Q: What is the target, and where does the binder sit on it?

A: It is an anti-sigma factor antagonist from Bacillaceae, possibly a single domain of the protein. The binder, a nanobody, sits against a mostly helical surface. Every structure and binding effect here comes from computation rather than measurement.

Q: The target sequence is: MNILIDVRDLNDSKYVTIRGEIDVYTAPELKEQLLPISEMEKVNMIVDLRGVSYLDSTGLGVFIGIFKNVQKNHGEFKLVGLSERLERLFSITGLSEIMTIERKLEGELT

The starting nanobody, numbered sequentially and not by an antibody scheme, is: DVQLVESGGGLVQPGGSLRLSCAASESLSRIAVMAWYRQGPGEQRELVAVILKDGITFYADSVKGRFTISRDNAKNMVYLLMSNLRPEDTAVYYCNRLGGGPWGQGTQVTVSS

Folding the sequences together gives this model.
Amino acid sequence: MNILIDVRDLNDSKYVTIRGEIDVYTAPELKEQLLPISEMEKVNMIVDLRGVSYLDSTGLGVFIGIFKNVQKNHGEFKLVGLSERLERLFSITGLSEIMTIERKLEGELT
Amino acid sequence: DVQLVESGGGLVQPGGSLRLSCAASESLSRIAVMAWYRQGPGEQRELVAVILKDGITFYADSVKGRFTISRDNAKNMVYLLMSNLRPEDTAVYYCNRLGGGPWGQGTQVTVSS
Repeated sequence: MNILIDVRDLNDSKYVTIRGEIDVYTAPELKEQLLPISEMEKVNMIVDLRGVSYLDSTGLGVFIGIFKNVQKNHGEFKLVGLSERLERLFSITGLSEIMTIERKLEGELT
Repeated sequence: DVQLVESGGGLVQPGGSLRLSCAASESLSRIAVMAWYRQGPGEQRELVAVILKDGITFYADSVKGRFTISRDNAKNMVYLLMSNLRPEDTAVYYCNRLGGGPWGQGTQVTVSS
């Protein structure tokens, strides 16, 4: 199982792009890469999930932990680029009421 | 699927405390994220608190500072300690794994003078 993680400075944000499957086998690498960013004071962290084909409860746990760390350090954490499947997962689990999730690209019309 | 039985609900006055329990049919050590949810009358079920396998916790803003989630893997139990209860906390409370399977029957909490 492979995961590709890219971190870029974009404007004044840390922009993280993830490609692949997030599960028990890949979650440790994801956590290892995101944890230092989450510990930055006042970080604006954006995680782009458009390349994520699978996300289970282990992966959700990583994002919850990272989110808590970002908040602890007075930062902002946002998930973007979710597929319909991932949007449903965050909605069903109730995480969309807790985390900042961009459901559609800004300016998109119905 | 793991079977979950909620208990510990009841009638309590505003400002009171309750401890909810969730008994799991299989080992919690295999479950990455456990959660408590609640559903008030005519409302959708909402996430209240989560606890990760490593003990990290997270709470909805509406209960932060008043509720504490914990897990006892040796006893296969998840708990929700609720303090300083308010009428708006009135709901049926459910535990489940995050992203998980069937819901139990829940346990009713009613906060009323």

What touches what at the outset?

A: The target offers nonpolar L60, I64, F67 and I98, along with G61, T58, T93 and the lysines K31 and K68. The nanobody meets them with all its CDR loops and with framework residues Y37 and L47. Each design is compared with the parent, meaning the best so far, and every replacement is in the nanobody.

Q: V33 in CDR1 grazes target S57, G61 and I64, and I56 in CDR2 grazes target K68. Does V33->Q/I56->T improve complementarity?

A: No, predicted binding worsens. The design has no reliable placement on the target, so its contacts cannot be read. Both replacements make a nonpolar side chain polar, and either could be responsible.

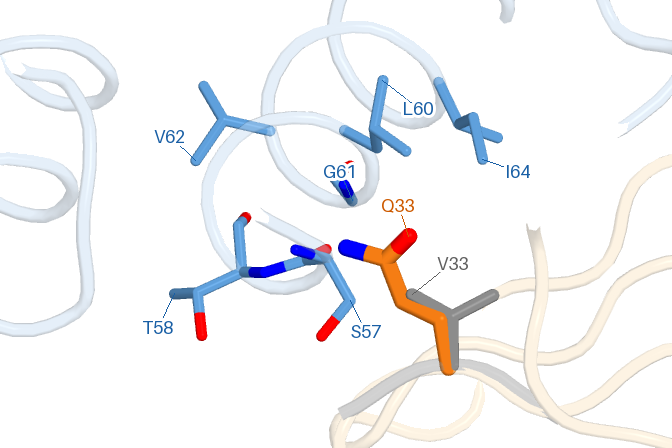
V33->Q overlaid on the parent's pose near target S57, G61 and I64, with the old side chain gray, the new one orange and target residues blue. The close-ups each come from a single predicted structure, whose polar contacts are dashed; the description keeps to bonds found in a majority of the models.

Q: The backbone of T57 in CDR2 hydrogen-bonds to target K68. Give a verdict on V33->F/T57->N: tighter, looser or the same?

A: Looser, by prediction, and the binding mode is uncertain. A phenyl ring may be too bulky where valine already reaches the target helix, though asparagine could also contribute.

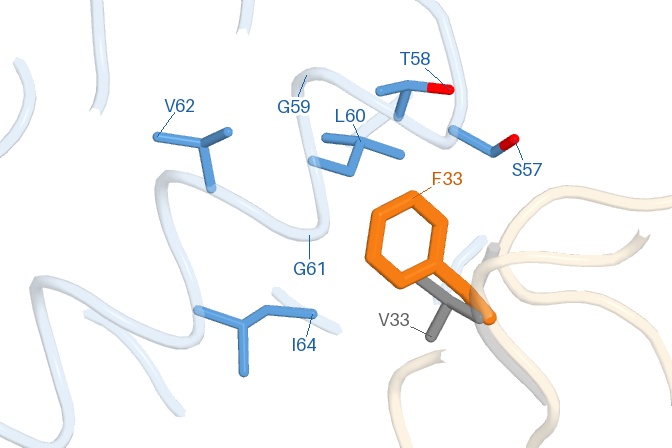
V33->F overlaid on the parent's pose near target S57, G61 and I64.

Q: In CDR3, L98 rests against target L60 and T93, and G99 just reaches T93. Is the binder improved by L98->T/G99->Y?

A: It appears not; modelled binding worsens. No dependable pose emerges. Threonine probably covers less nonpolar surface than leucine, while tyrosine adds bulk where there was no side chain.

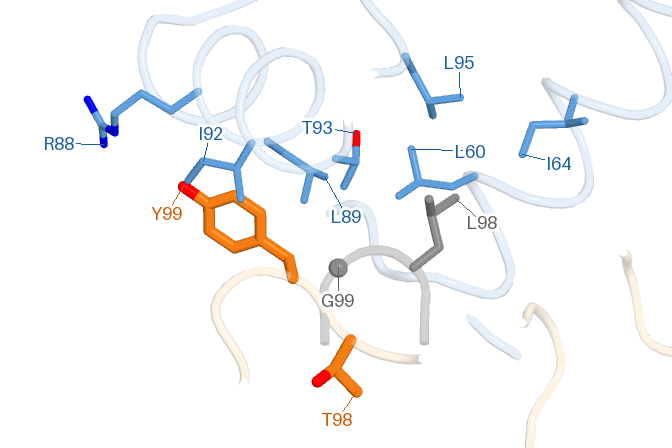
L98->T/G99->Y overlaid on the parent's pose near target L60, L89 and T93.

Q: Does T57->I alone, at the residue whose backbone bonds to target K68, give a better fit?

A: Yes, predicted binding improves, and this design becomes the parent. I57 makes the same backbone bond, so the contacts do not explain the gain.

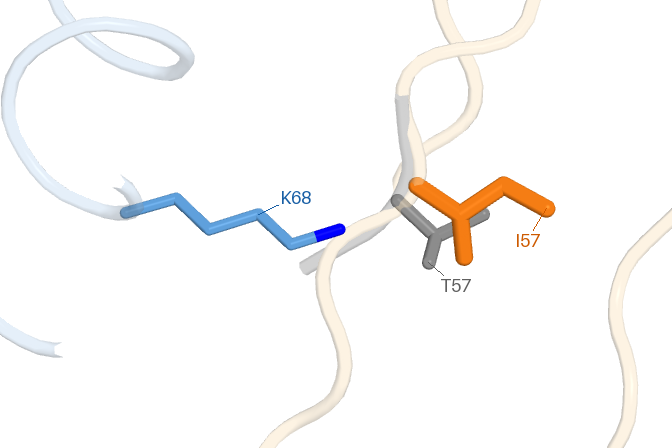
T57->I beside target K68.

Q: In this parent, I56 brushes target G65 and K68. L98 touches target L60, I64 and T93, and its backbone bonds to target S57. What is the verdict on I56->V/L98->F?

A: Much looser, in the model, with no trustworthy pose. Valine only trims a peripheral side chain, so the rigid ring at 98 is the likelier cause, although this pair cannot establish that.

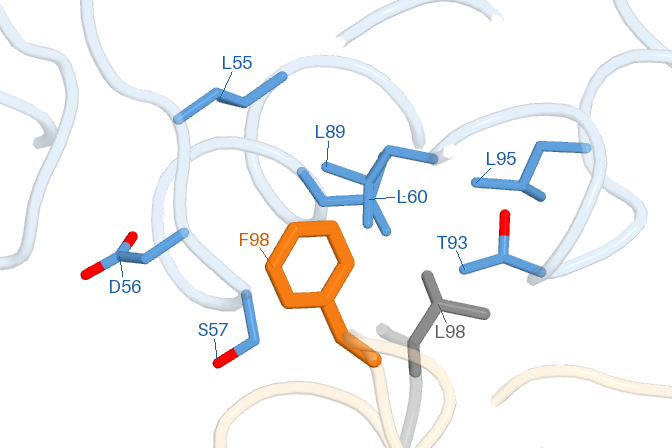
L98->F near target S57, L60, T93 and L95.

Q: In CDR2, L52 lies against target G61, and D54 forms a salt bridge with target K31. Is L52->I/D54->N an improvement?

A: It appears not; computed binding is far weaker, and the placement is unresolved. Neutral asparagine cannot form the salt bridge, and isoleucine branches nearer the backbone, which may fit poorly against the helix.

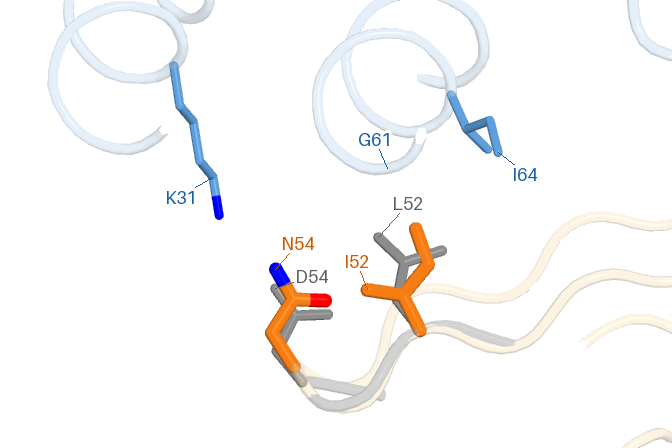
L52->I/D54->N overlaid on the parent's pose near target K31, G61 and I64.

Q: I56 skims target G65 and K68, and the I57 backbone bonds to that lysine. Does I56->D/I57->T improve complementarity?

A: No, binding is predicted to worsen. Aspartate might in principle pair with the lysine, but no firm pose shows it doing so. The design also undoes the earlier favorable replacement, so the aspartate cannot be judged separately.

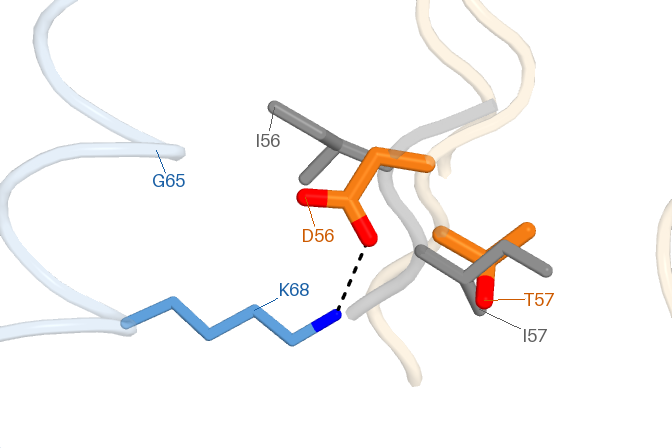
I56->D/I57->T near target G65 and K68.

Q: L52 covers target G61, and L98 touches target S57, L60, I64 and T93. Tighter, looser or the same with L52->T/L98->Y?

A: Far looser, as predicted, with no settled position on the target. A ring at 98 again accompanies a large loss, suggesting limited room, but the shorter, branched threonine may share the blame.

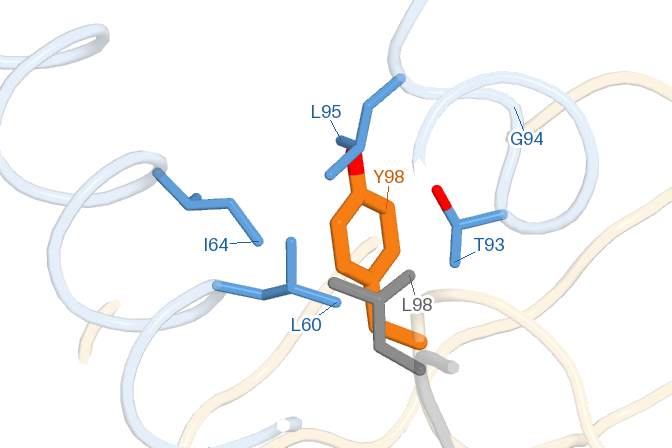
L98->Y overlaid on the parent's pose near target L60, I64, T93 and L95.

Q: Next to that same L98, G99 lightly touches target L60, L89 and T93. Is the binder improved by L98->W/G99->Q?

A: It appears not; expected binding drops sharply, and the pose is unreliable. Both side chains grow, plausibly crowding CDR3 against the target.

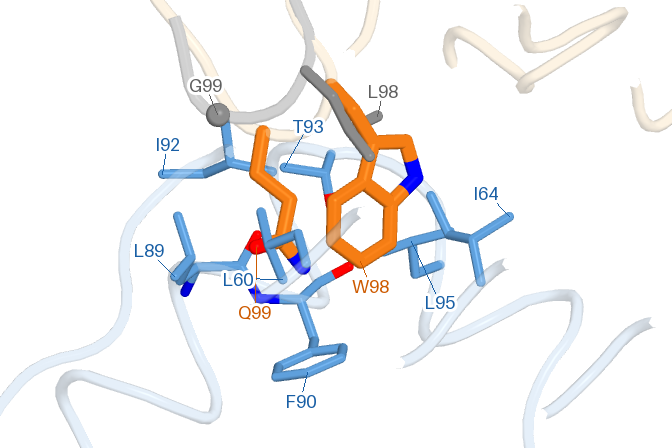
L98->W/G99->Q overlaid on the parent's pose near target L60, L89, T93 and L95.

Q: F58 in CDR2 leans on target F67 and I98, while binder L98 lies by target L60, I64 and T93. Does F58->I/L98->M improve the fit?

A: Yes, modelled binding improves, making this the parent. I58 contacts target I64, F67, K68 and I98, and M98 contacts target T93 and L95. Binder V33 and L52 also settle against target I64, and I56 against target G65. Smaller isoleucine and flexible methionine may let the surfaces close together, but neither can be credited alone.

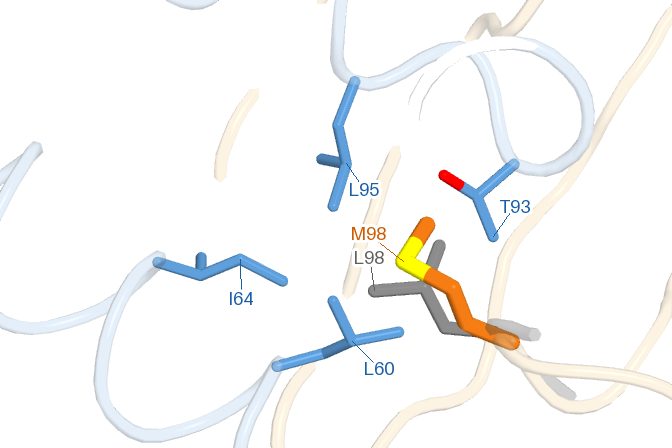
L98->M among target L60, I64, T93 and L95.

Q: A32 in CDR1 just reaches target S57 and T58, and D54 pairs with target K31. What is the verdict on A32->Q/D54->Q?

A: Much looser, by prediction. Q32 meets target T58, but Q54 keeps no stable contact. Losing the salt bridge is the likely cost.

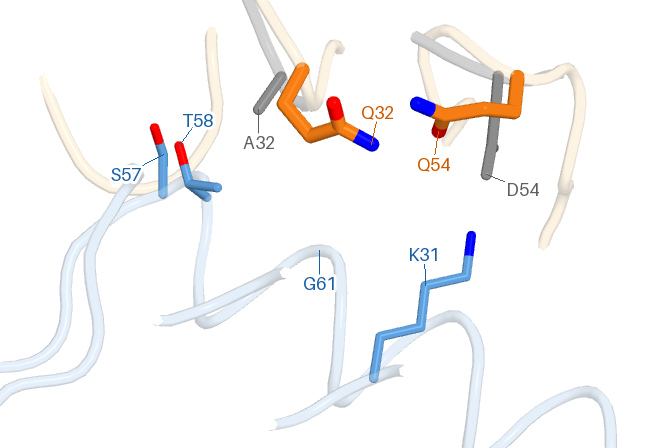
A32->Q/D54->Q near target K31, S57 and T58.

Q: V33 now sits against target I64, and the I57 backbone still bonds to target K68. Is V33->H/I57->R an improvement?

A: It appears not; computed binding is far worse. H33 bonds to the backbone of target S57 and touches target G61, R57 keeps the backbone bond, and M98 reaches target I64. However, D54 loses its salt bridge, and I56 leaves target G65 and K68. Histidine's bulk, or arginine's positive charge near a lysine, may displace CDR2.

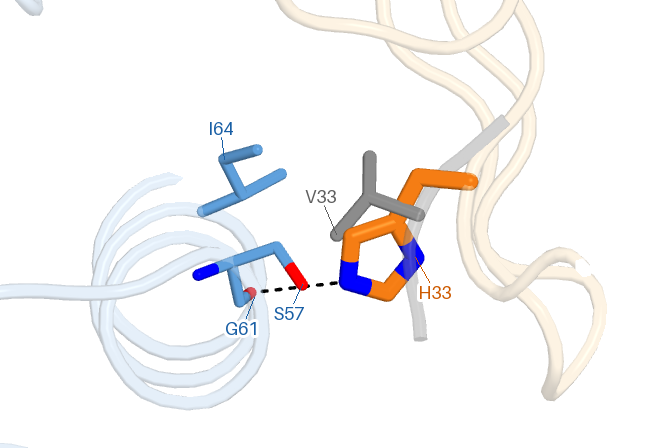
V33->H near target S57, G61 and I64.

Q: D54 pairs with target K31, and I57 bonds to target K68 through its backbone. Does D54->E/I57->T improve complementarity?

A: Yes, predicted binding improves, and both replacements carry forward. The salt bridge and backbone bond persist, while I56 loses touch with target G65. Glutamate's longer reach may suit the lysine, but the contacts show no clear gain, and threonine's part is unknown.

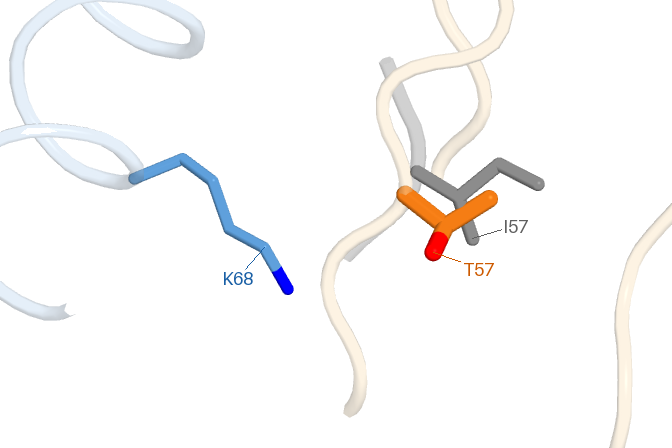
I57->T beside target K68.

Q: L52 contacts target G61 and I64, and G99 brushes target L60, L89 and T93. Tighter, looser or the same with L52->I/G99->N?

A: Looser, in the model. I52 keeps I64 but loses G61, and N99 only skims target S57. Branching near the backbone may hold residue 52 away from the glycine, though replacing G99 could matter too.

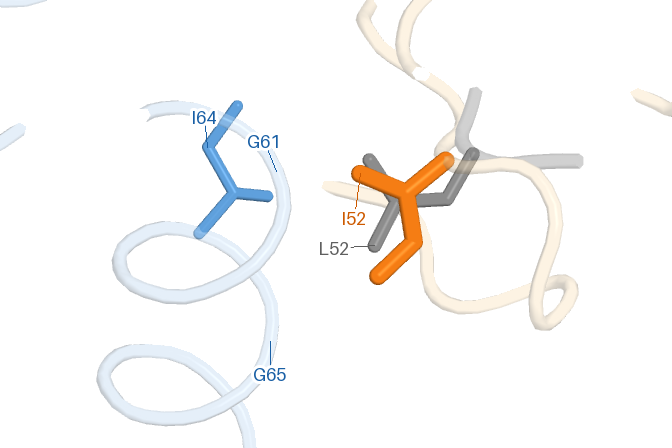
L52->I near target G61, I64 and G65.

Q: M98 nestles against target L60, T93 and L95. Is the binder improved by M98->H?

A: It appears not; predicted binding falls steeply, and no credible pose remains. This replacement stands alone, so the loss belongs to position 98. A rigid, polar ring probably suits this largely nonpolar patch poorly.

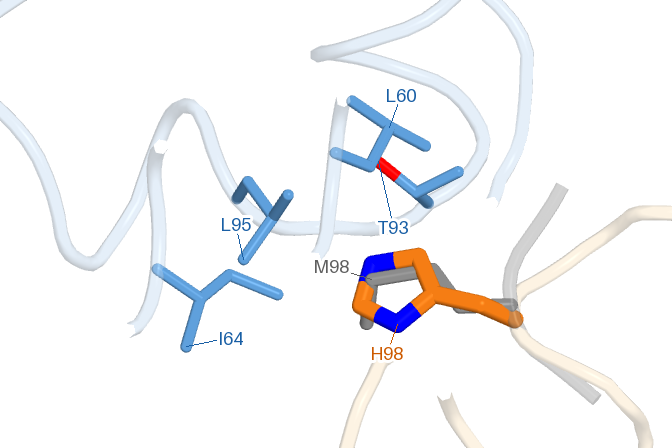
M98->H near target L60, I64, T93 and L95.

Q: A32 has only glancing contact with target S57 and T58. Does A32->N improve the fit?

A: No, modelled binding is about unchanged, so the parent stays. N32 bonds to the backbone of target S57, I56 regains target G65, and T57 adds a hydrogen bond to target K68, but V33 loses target I64. The gains and the loss may cancel.

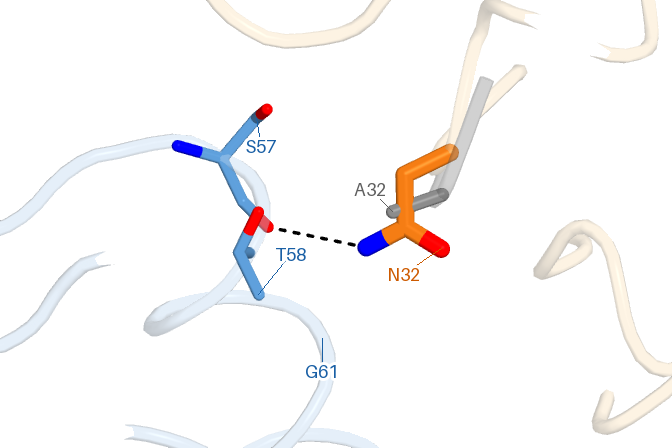
A32->N near target S57, T58 and G61.

Q: L52 lies against target G61 and I64, and I56 against target K68. What is the verdict on L52->N/I56->D?

A: Tighter, by prediction, and both are kept. N52 stays against target G61 and hydrogen-bonds to its backbone. D56 contacts target G65 and forms a salt bridge with target K68. A32 moves against target S57, while T57 loses its backbone bond. Glycine leaves the helix backbone accessible and lysine welcomes an acid, so both replacements plausibly help, though their shares are unknown.

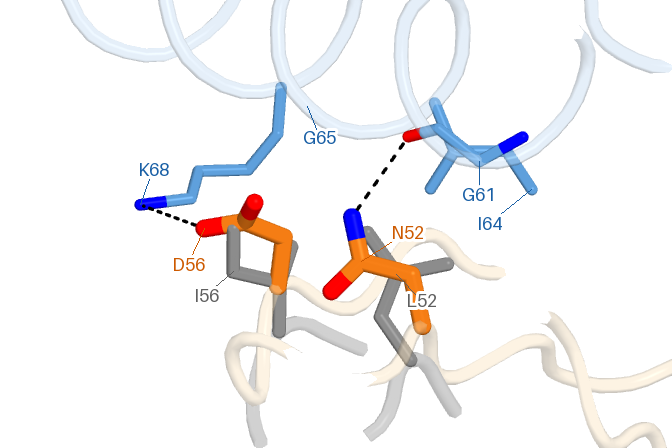
L52->N/I56->D near target G61, I64, G65 and K68.

Q: Which design is best overall?

A: That one, with L52->N/D54->E/I56->D/F58->I/L98->M relative to the start. It has a confidently modelled interface and is predicted to bind far better than the starting nanobody.

Its sequence is: DVQLVESGGGLVQPGGSLRLSCAASESLSRIAVMAWYRQGPGEQRELVAVINKEGDTIYADSVKGRFTISRDNAKNMVYLLMSNLRPEDTAVYYCNRMGGGPWGQGTQVTVSS

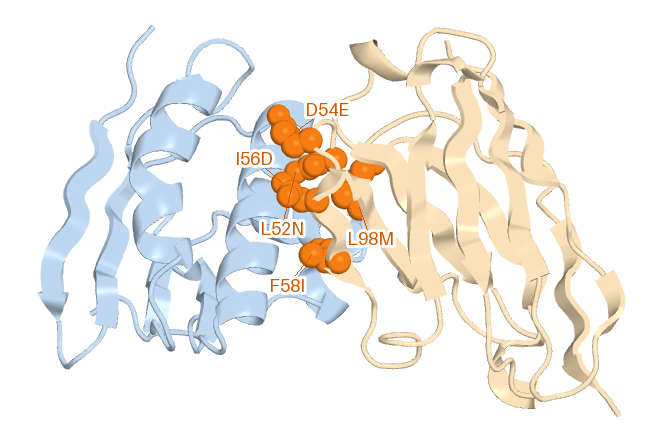
The final complex, with the target pale blue, the binder pale orange and side chains that differ from the start as orange spheres.

Q: What does this target want from a binder?

A: The predictions favor a nonpolar center with acids facing the lysines. Binder I58 covers target I64, F67 and I98, with V33 and V50 also against I64. Position 98 favors a flexible nonpolar chain, methionine or leucine, against target L60 and T93. Framework Y37 bonds to the backbone of target T93, and L47 meets target G94, L95 and I98, though neither is varied here.

On the polar side, the predictions favor an acid at 54 for target K31, and asparagine at 52 for the target G61 backbone together with aspartate at 56 for target K68. Context matters, since D56 also appears in a weaker design with a different parent. Position 57 accepts threonine or isoleucine, and 32 tolerates asparagine without benefit.

The predictions disfavor rings at 98, neutral amides at 54, larger residues at 33, isoleucine or threonine at 52, and replacing G99. Of these, only histidine at 98 is tested alone, so the rest are inferences from paired replacements.